# A minibinder on the surface of a HEAT repeat protein

The target is a HEAT repeat domain-containing protein from Thermococcaceae, possibly a single domain of it: MPLFQFRGGKDKIKKLLEEGKFEEVLEKAKSDKKTLNHIIELLDDKNPGIVGDALLILTSVYKENPNINIDEKLVKKVLSFILHTNQYIKENAMTFAMAIAENMGEQFKEIFREEISRLLREGGKQEIAFALLLIQKLKLSEFRGDVEKLVSVEDKVILPFEGLKWVKVGDIAKNVLDHL

The starting binder has 68 residues: MSLEEVLERLLGKIDDEEKKEKVYEAYLRYIEGEEADSEELLEALYEVISEKLYILVMRVARVIYEQQ

Here is the predicted structure of the unmutated complex.
């Protein structure tokens, strides 16, 4: 068996991303299941630019076609990036996770509940603010007490969502309480 | 696609002229600044982020995060 065949698909996709051909890879991932599966495999790459690009591609493909199969393993992998130190990875994972919560939140509700608890315990201000957004999206009223404790937090955050630039964590918490 | 090309495409899709100018000026200060202050550019980028613009915004933000 030629050695080249062991590395062809994923290595080719990774090389295209390294060459800056993001749009070419994105369009292929929209129409080719093998390419999409290789993008999922690239979430394990050591290069943070590649991991972030993979998350961004997955988000775009999923938003265009929310019927693609998102399994529990992928959801857990995406959520594992929310506390990542690399901001490109972290924020693209937040965006993908929110899209999953919007369309399949009930299916993965226990996974999201567990992640929210982890973010509230271990997260910095940005990750806590993201957890607040998940609580609101999923209507998880069991977290009301935790949200109430955050209403006085003056720290400001930027999140990759519309209208969330330099917003006080406490103001996010107040808005969440109004919509629980 | 180069950062400049991605930025030009993003700017072309921003409807609010004040926000468009803010992104452009923050970008110029970022690339021309000795300190490479990323905070102003990220703020401007995330002010215009939306379903329509998400990909372009994050493609520009990628450059900032790779230089960190």
């Amino acid at each position: 068996m030629p050695l080249f065949q062991f590395r062809g698909g994923k290595d080719k996709i990774k090389k295209l991303l390294e060459e800056g051909k993001f749009e070419e890879v994105l369009e292929k991932a929209k129409s080719d299941k093998k390419t999409l599966n290789h993008i999922i495999e690239l979430l394990d790459d050591k290069n943070p630019g590649i991991v972030g690009d993979a998350l961004l591609i997955l988000t775009s493909v999923y938003k265009e076609n929310p019927n693609i199969n998102i399994d529990e393993k992928l959801v857990k992998k995406v959520l594992s990036f929310i506390l990542h130190t690399n901001q490109y990875i972290k924020e693209n994972a937040m965006t993908f996770a929110m899209a999953i919560a919007e369309n399949m939140g009930e299916q993965f509700k226990e996974i999201f509940r567990e992640e929210i608890s982890r973010l509230l315990r271990e997260g910095g201000k940005q990750e806590i603010a993201f957890a607040l957004l998940l609580i609101q999206k999923l209507k998880l009223s069991e977290f009301r007490g935790d949200v109430e404790k955050l209403v006085s937090v003056e720290d400001k955050v930027i999140l990759p969502f519309e209208g969330l630039k330099w917003v006080k964590v406490g103001d996010i918490a107040k808005n969440v309480l109004d919509h629980l | 696609m180069s950062l400049e090309e991605v930025l030009e495409r993003l700017l072309g899709k921003i409807d609010d002229e004040e926000k468009k100018e803010k992104v452009y000026e923050a970008y110029l200060r970022y690339i021309e600044g000795e300190e490479a202050d990323s905070e102003e550019l990220l703020e401007a980028l995330y002010e215009v982020i939306s379903e329509k613009l998400y990909i372009l915004v994050m493609r520009v933000a990628r450059v900032i995060y790779e230089q960190q």

In the starting model, binder helix 4 lies across target helices bearing hydrophobic Phe22, Leu56 and Tyr88 and acidic Glu23, Asp53 and Glu91. Binder helix 3 and the following loop meet the target stretch from Ile158 to Trp166. All structures and outcomes here are computed predictions, and none comes from an experiment.

Each round mutates the incumbent, the best binder so far, and only a favored variant passes its mutations on.

## Helix 4 at target Asp53, helix 3 at target Trp166

Binder Arg62 forms a salt bridge with target Asp53 and rests against target Gly49 and Tyr88. What does R62I do? It is strongly disfavored by the calculation, and no reliable pose emerges. Isoleucine is short and uncharged, so the lost ion pair is a likely cause.

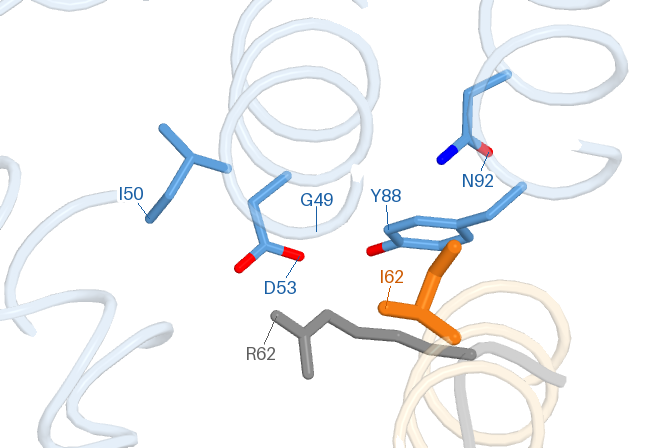
R62I laid onto the incumbent's pose near target Asp53 and Tyr88, with the old side chain gray, the new one orange and target residues blue. These views use one predicted model apiece and draw its polar contacts as dashes; only those that persist from model to model count as bonds in the text.

Binder Glu39 touches target Trp166, while Glu43 hydrogen-bonds to it and also contacts target Lys165. What happens when E39Q/E43T removes both charges? The calculation has no clear preference, so the incumbent stays. Gln39 still touches the tryptophan, and Thr43 keeps the hydrogen bond and the lysine contact, suggesting that neutral polar groups suffice here.

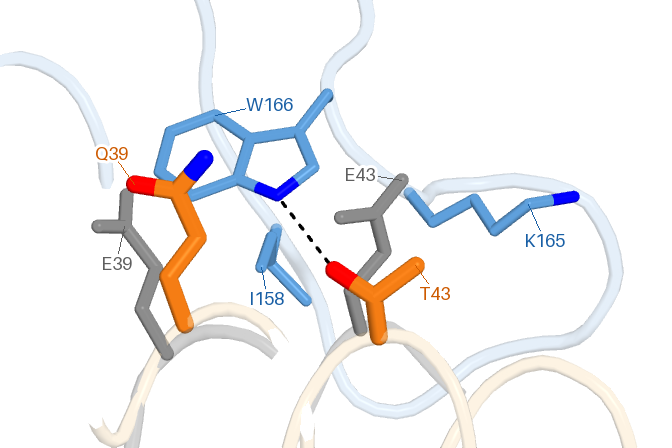
E39Q/E43T beside target Ile158, Lys165 and Trp166.

Can an aromatic ring, through R62F, take over the arginine's place by target Asp53 and Tyr88? The calculation disfavors it, though less than isoleucine, and cannot place the binder with confidence. A ring offers packing surface, but presumably too little to repay the salt bridge.

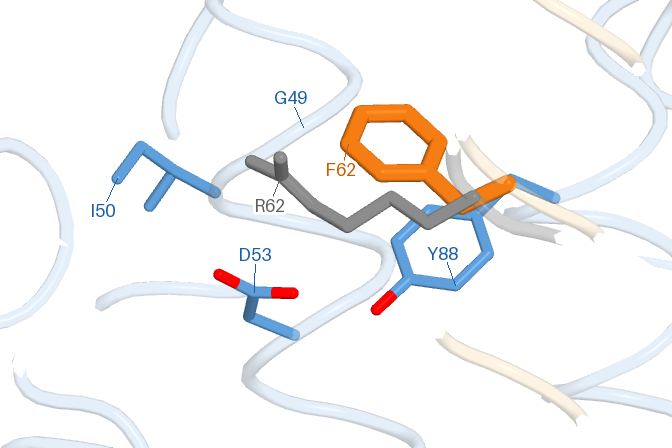
R62F near target Gly49, Asp53 and Tyr88.

## Around the target loop at Glu162 and Lys165

How does E39D/S50N fare, shortening the glutamate on target Trp166 and replacing a loop serine that grazes target Glu162? The pair is favored by the calculation and enters the incumbent. Asp39 has no stable target contact and Asn50 still only grazes the glutamate, so the contacts do not explain the gain, and neither mutation can claim it alone.

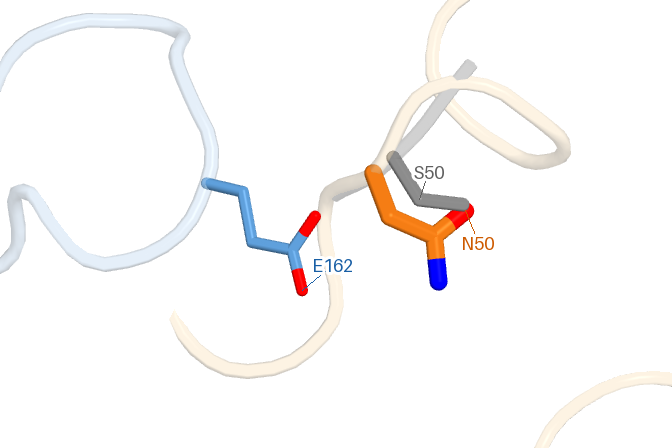
S50N beside target Glu162.

In this incumbent, binder Glu47 forms a salt bridge with target Lys165. What follows from E47G? The calculation strongly disfavors it, leaving the pose uncertain. Glycine removes the charge and tends to loosen helices, and either effect could contribute.

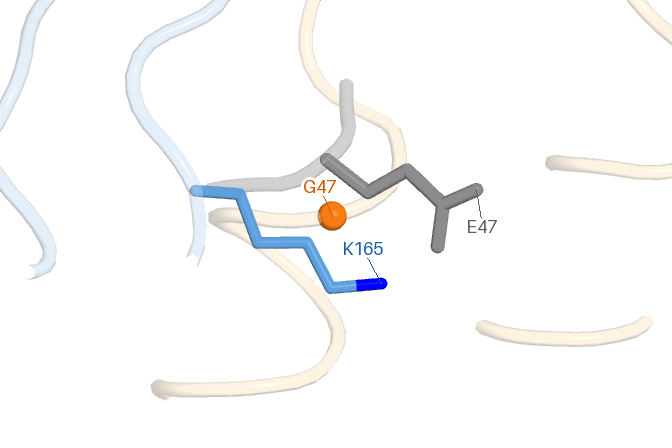
E47G laid onto the incumbent's pose beside target Lys165.

What about E47D/I55V, which shortens that same glutamate and trims an isoleucine lying against target Phe22, Leu56 and Ser60? This variant is favored by the calculation, and both mutations carry forward. Asp47 retains the salt bridge, while Val55 keeps target Phe22 and Leu56 but leaves Ser60. Preserved chemistry probably makes the changes tolerable, though the source of the gain is unclear.

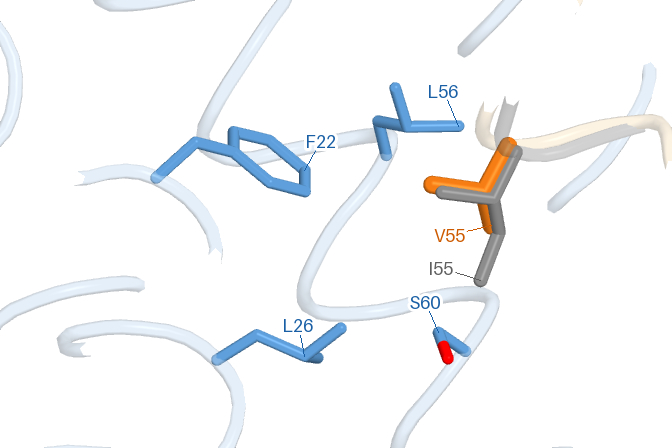
I55V facing target Phe22, Leu56 and Ser60.

## The middle of the interface and the binder loop

Binder Tyr46 hydrogen-bonds to target Glu91 and lies against Ile158 and Leu159, while binder Met58 contacts target Leu56 and Tyr88. Where does Y46I/M58E land? It is strongly disfavored by the calculation, with no dependable pose. Isoleucine lacks the hydroxyl, and glutamate brings charge to a hydrophobic patch near target acids. Either might be responsible.

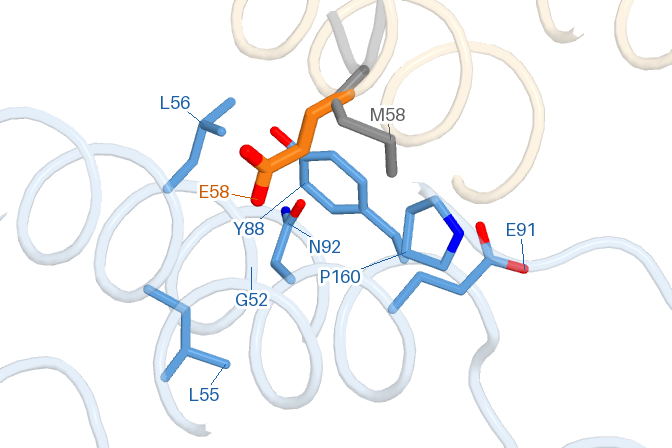
M58E laid onto the incumbent's pose among target Leu56, Tyr88 and Glu91.

What if Y46N/N50L keeps the tyrosine's position polar and replaces the asparagine now resting on target Glu162? The calculation strongly disfavors the combination and finds no convincing placement. Asn46 is probably too short to span the tyrosine's contacts, although Leu50 may share the blame.

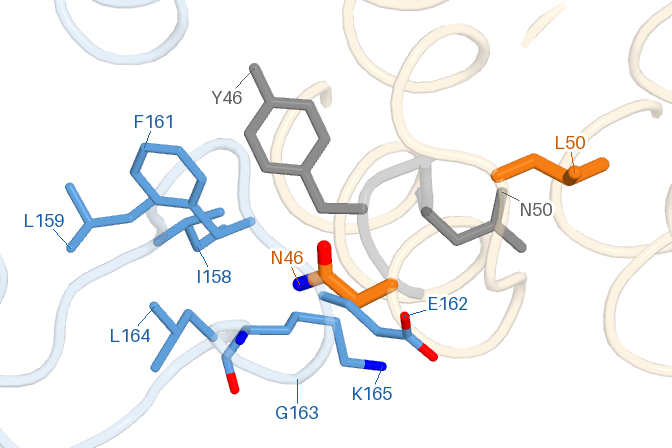
Y46N/N50L laid onto the incumbent's pose near target Ile158, Leu159 and Glu162.

And N50Y alone, at that contact with target Glu162? This too is strongly disfavored by the calculation, and the pose is unresolved. A bulky, largely hydrophobic side chain may fit this loop poorly, a reading compatible with the leucine variant.

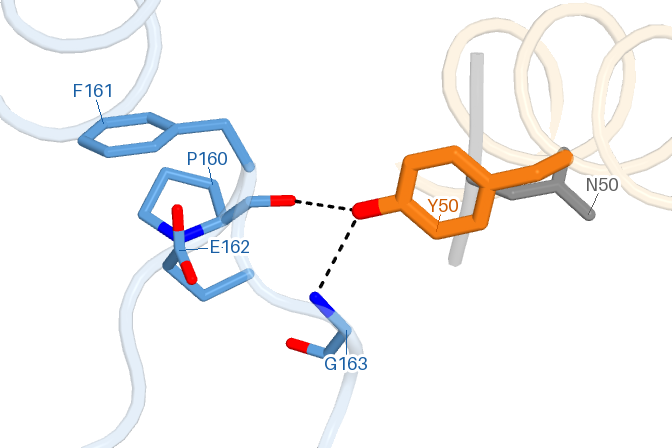
N50Y beside target Pro160, Phe161 and Glu162.

Binder Ile49 sits against target Pro160 and Phe161, and binder Arg62 still pairs with target Asp53. What comes of I49Y/R62N? The calculation disfavors it by a wide margin. Tyr49 gains a hydrogen bond to target Thr95 but leaves Phe161, and Asn62 keeps only target Tyr88. Contacts also shift elsewhere, with binder Tyr54 exchanging target Thr95 for Ser60. The missing salt bridge plausibly contributes, but the two mutations cannot be separated.

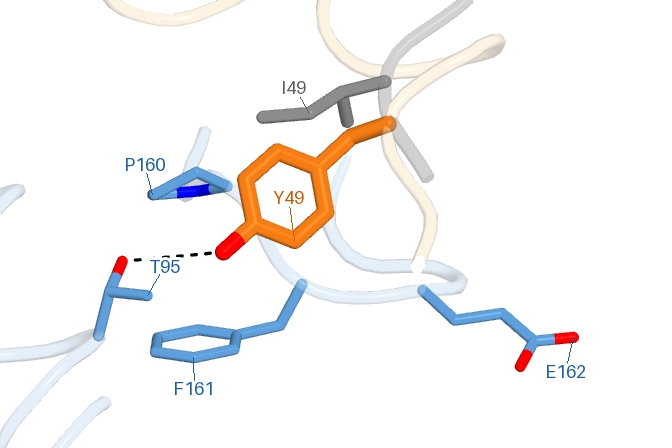
I49Y near target Thr95, Pro160 and Phe161.

## Helix 4 along the target helices

Can R62H supply what arginine offers target Gly49, Asp53 and Tyr88? It is disfavored by the calculation. His62 retains only the tyrosine contact, and target Glu23 trades binder Met1 for a salt bridge with binder Arg9. Histidine is shorter and mostly neutral, so the replacements at position 62 together suggest a need for a long, positive side chain.

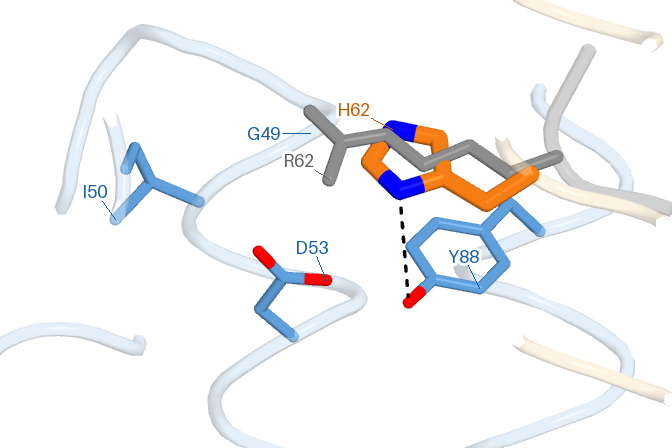
R62H near target Gly49, Asp53 and Tyr88.

One turn along, binder Tyr65 touches target Gln87 and Tyr88 and hydrogen-bonds to Glu91. What does Y65R bring? The calculation favors it, giving a new incumbent. Arg65 keeps those neighbors, forms a salt bridge with target Glu91 and adds a hydrogen bond between its backbone and that of target Tyr88. Binder Met58 also picks up target Glu91 and Pro160. Charge pairing with packing preserved is the likely advantage.

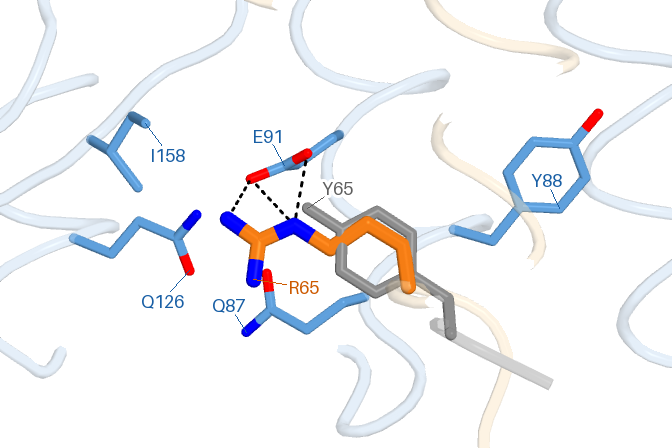
Y65R beside target Gln87, Tyr88 and Glu91.

Binder Tyr54 now contacts target Leu56, Thr59 and Lys63 and hydrogen-bonds to the backbone of target Ser60. How does Y54M compare? It is favored by the calculation and kept. Met54 touches the same side chains without the hydrogen bond. The contacts offer no clear explanation, though a flexible chain may settle more easily than a ring.

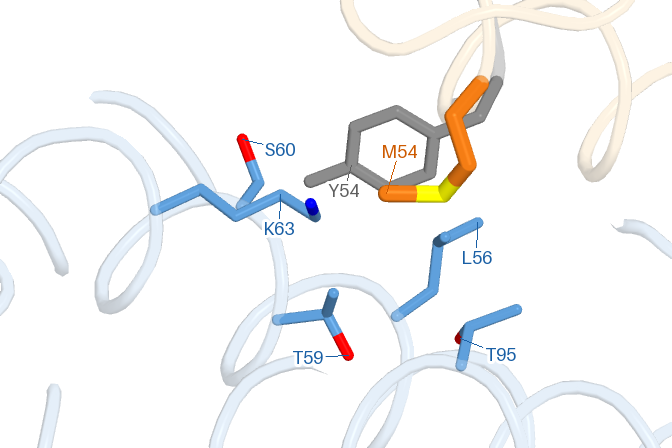
Y54M among target Leu56, Thr59, Ser60 and Lys63.

## The flanks at target Pro160 and Tyr88

What does I49Q do where isoleucine meets target Pro160 and Phe161? The calculation strongly disfavors it and yields no trustworthy pose. A polar amide is probably a poor partner for those nonpolar rings.

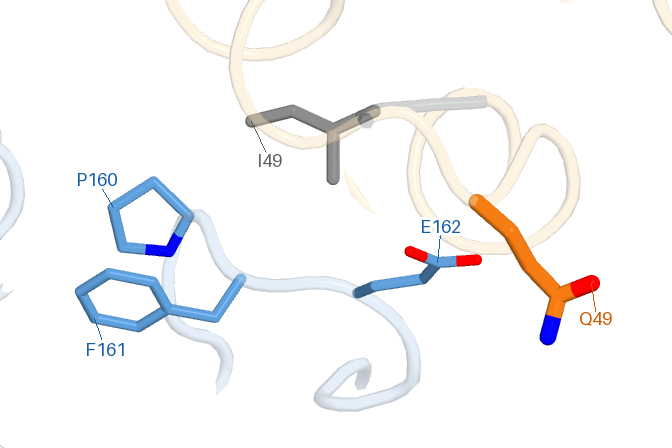
I49Q laid onto the incumbent's pose beside target Pro160 and Phe161.

Binder Asp47 and Arg65 pair with target Lys165 and Glu91, respectively. What is the effect of D47L/R65E? The variant is strongly disfavored by the calculation, and its placement is uncertain. Leucine cannot form a salt bridge, and Glu65 would face a like charge, so both may carry a cost.

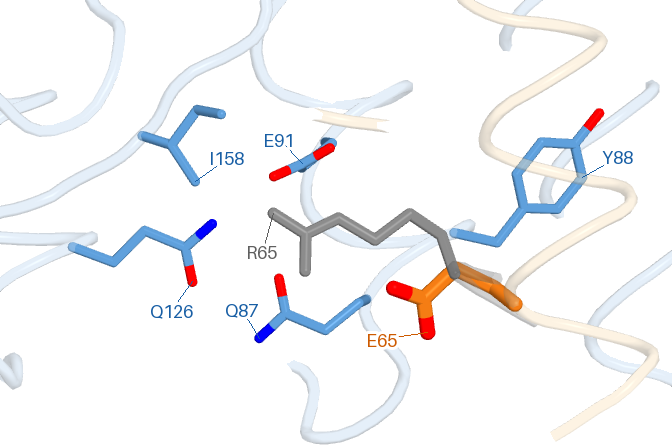
R65E laid onto the incumbent's pose near target Gln87, Tyr88 and Glu91.

Binder Glu66 touches target Gly49 and hydrogen-bonds to its backbone, while its own backbone bonds to target Asn86. How does E66V fare? Favored by the calculation, it joins the incumbent. Val66 keeps the bond to target Asn86 and trades Gly49 for Tyr88. Elsewhere, binder Met54 gains target Thr95, and binder Met1 loses its backbone bond to target Gly20. Nonpolar contact with the tyrosine may account for the improvement.

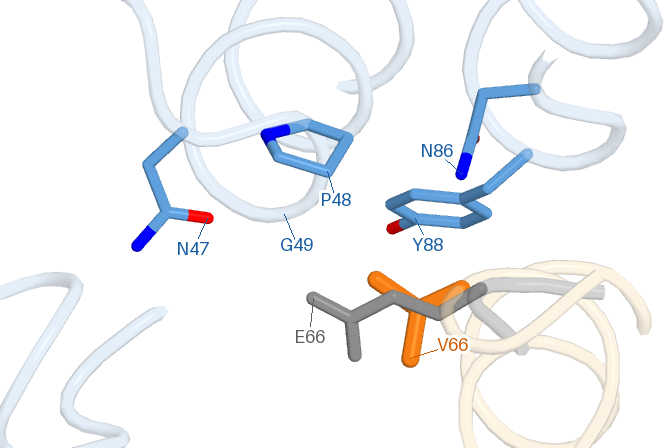
E66V near target Gly49, Asn86 and Tyr88.

## The whole interface

The best design carries E39D/E47D/S50N/Y54M/I55V/Y65R/E66V and is strongly favored by the calculation over the start: MSLEEVLERLLGKIDDEEKKEKVYEAYLRYIEGEEADSDELLEALYDVINEKLMVLVMRVARVIRVQQ

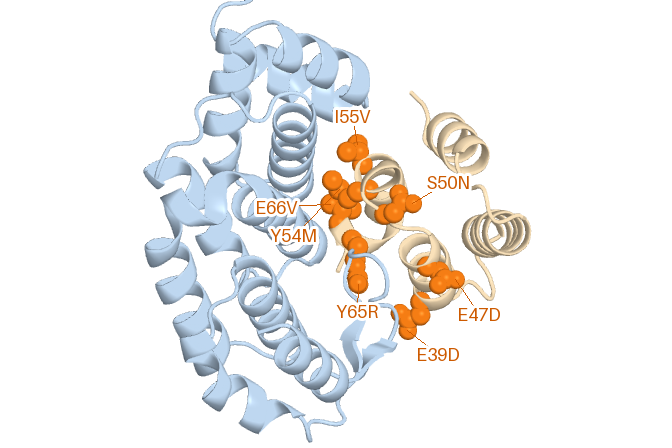
The final complex, with the target pale blue, the binder pale orange and side chains that differ from the start as orange spheres.

What does this target want from a binder? The predictions favor complementary charges: arginines at binder positions 62 and 65 for target Asp53 and Glu91, and an acid at 47 for target Lys165. Binder Glu51 and Arg59 also form modelled salt bridges, with target Lys63 and Glu23, but no round tests them.

Among these charges, the favored design uses nonpolar side chains: Ile49 on target Pro160 and Phe161, Met54 by target Thr59, Val55 and Met58 on target Leu56, and Val66 on target Tyr88. Binder Tyr46 links target Glu91 to the stretch around Ile158, although the evidence for Tyr46, Val55 and Met58 comes only from paired mutations. Binder positions 39 and 43 appear to accept neutral polar residues.

The predictions argue against removing the binder's charge at 62, or placing glycine at 47, glutamine at 49 or a bulky ring at 50. Less directly, they also discourage shrinking Tyr46 and putting acids at 58 or 65.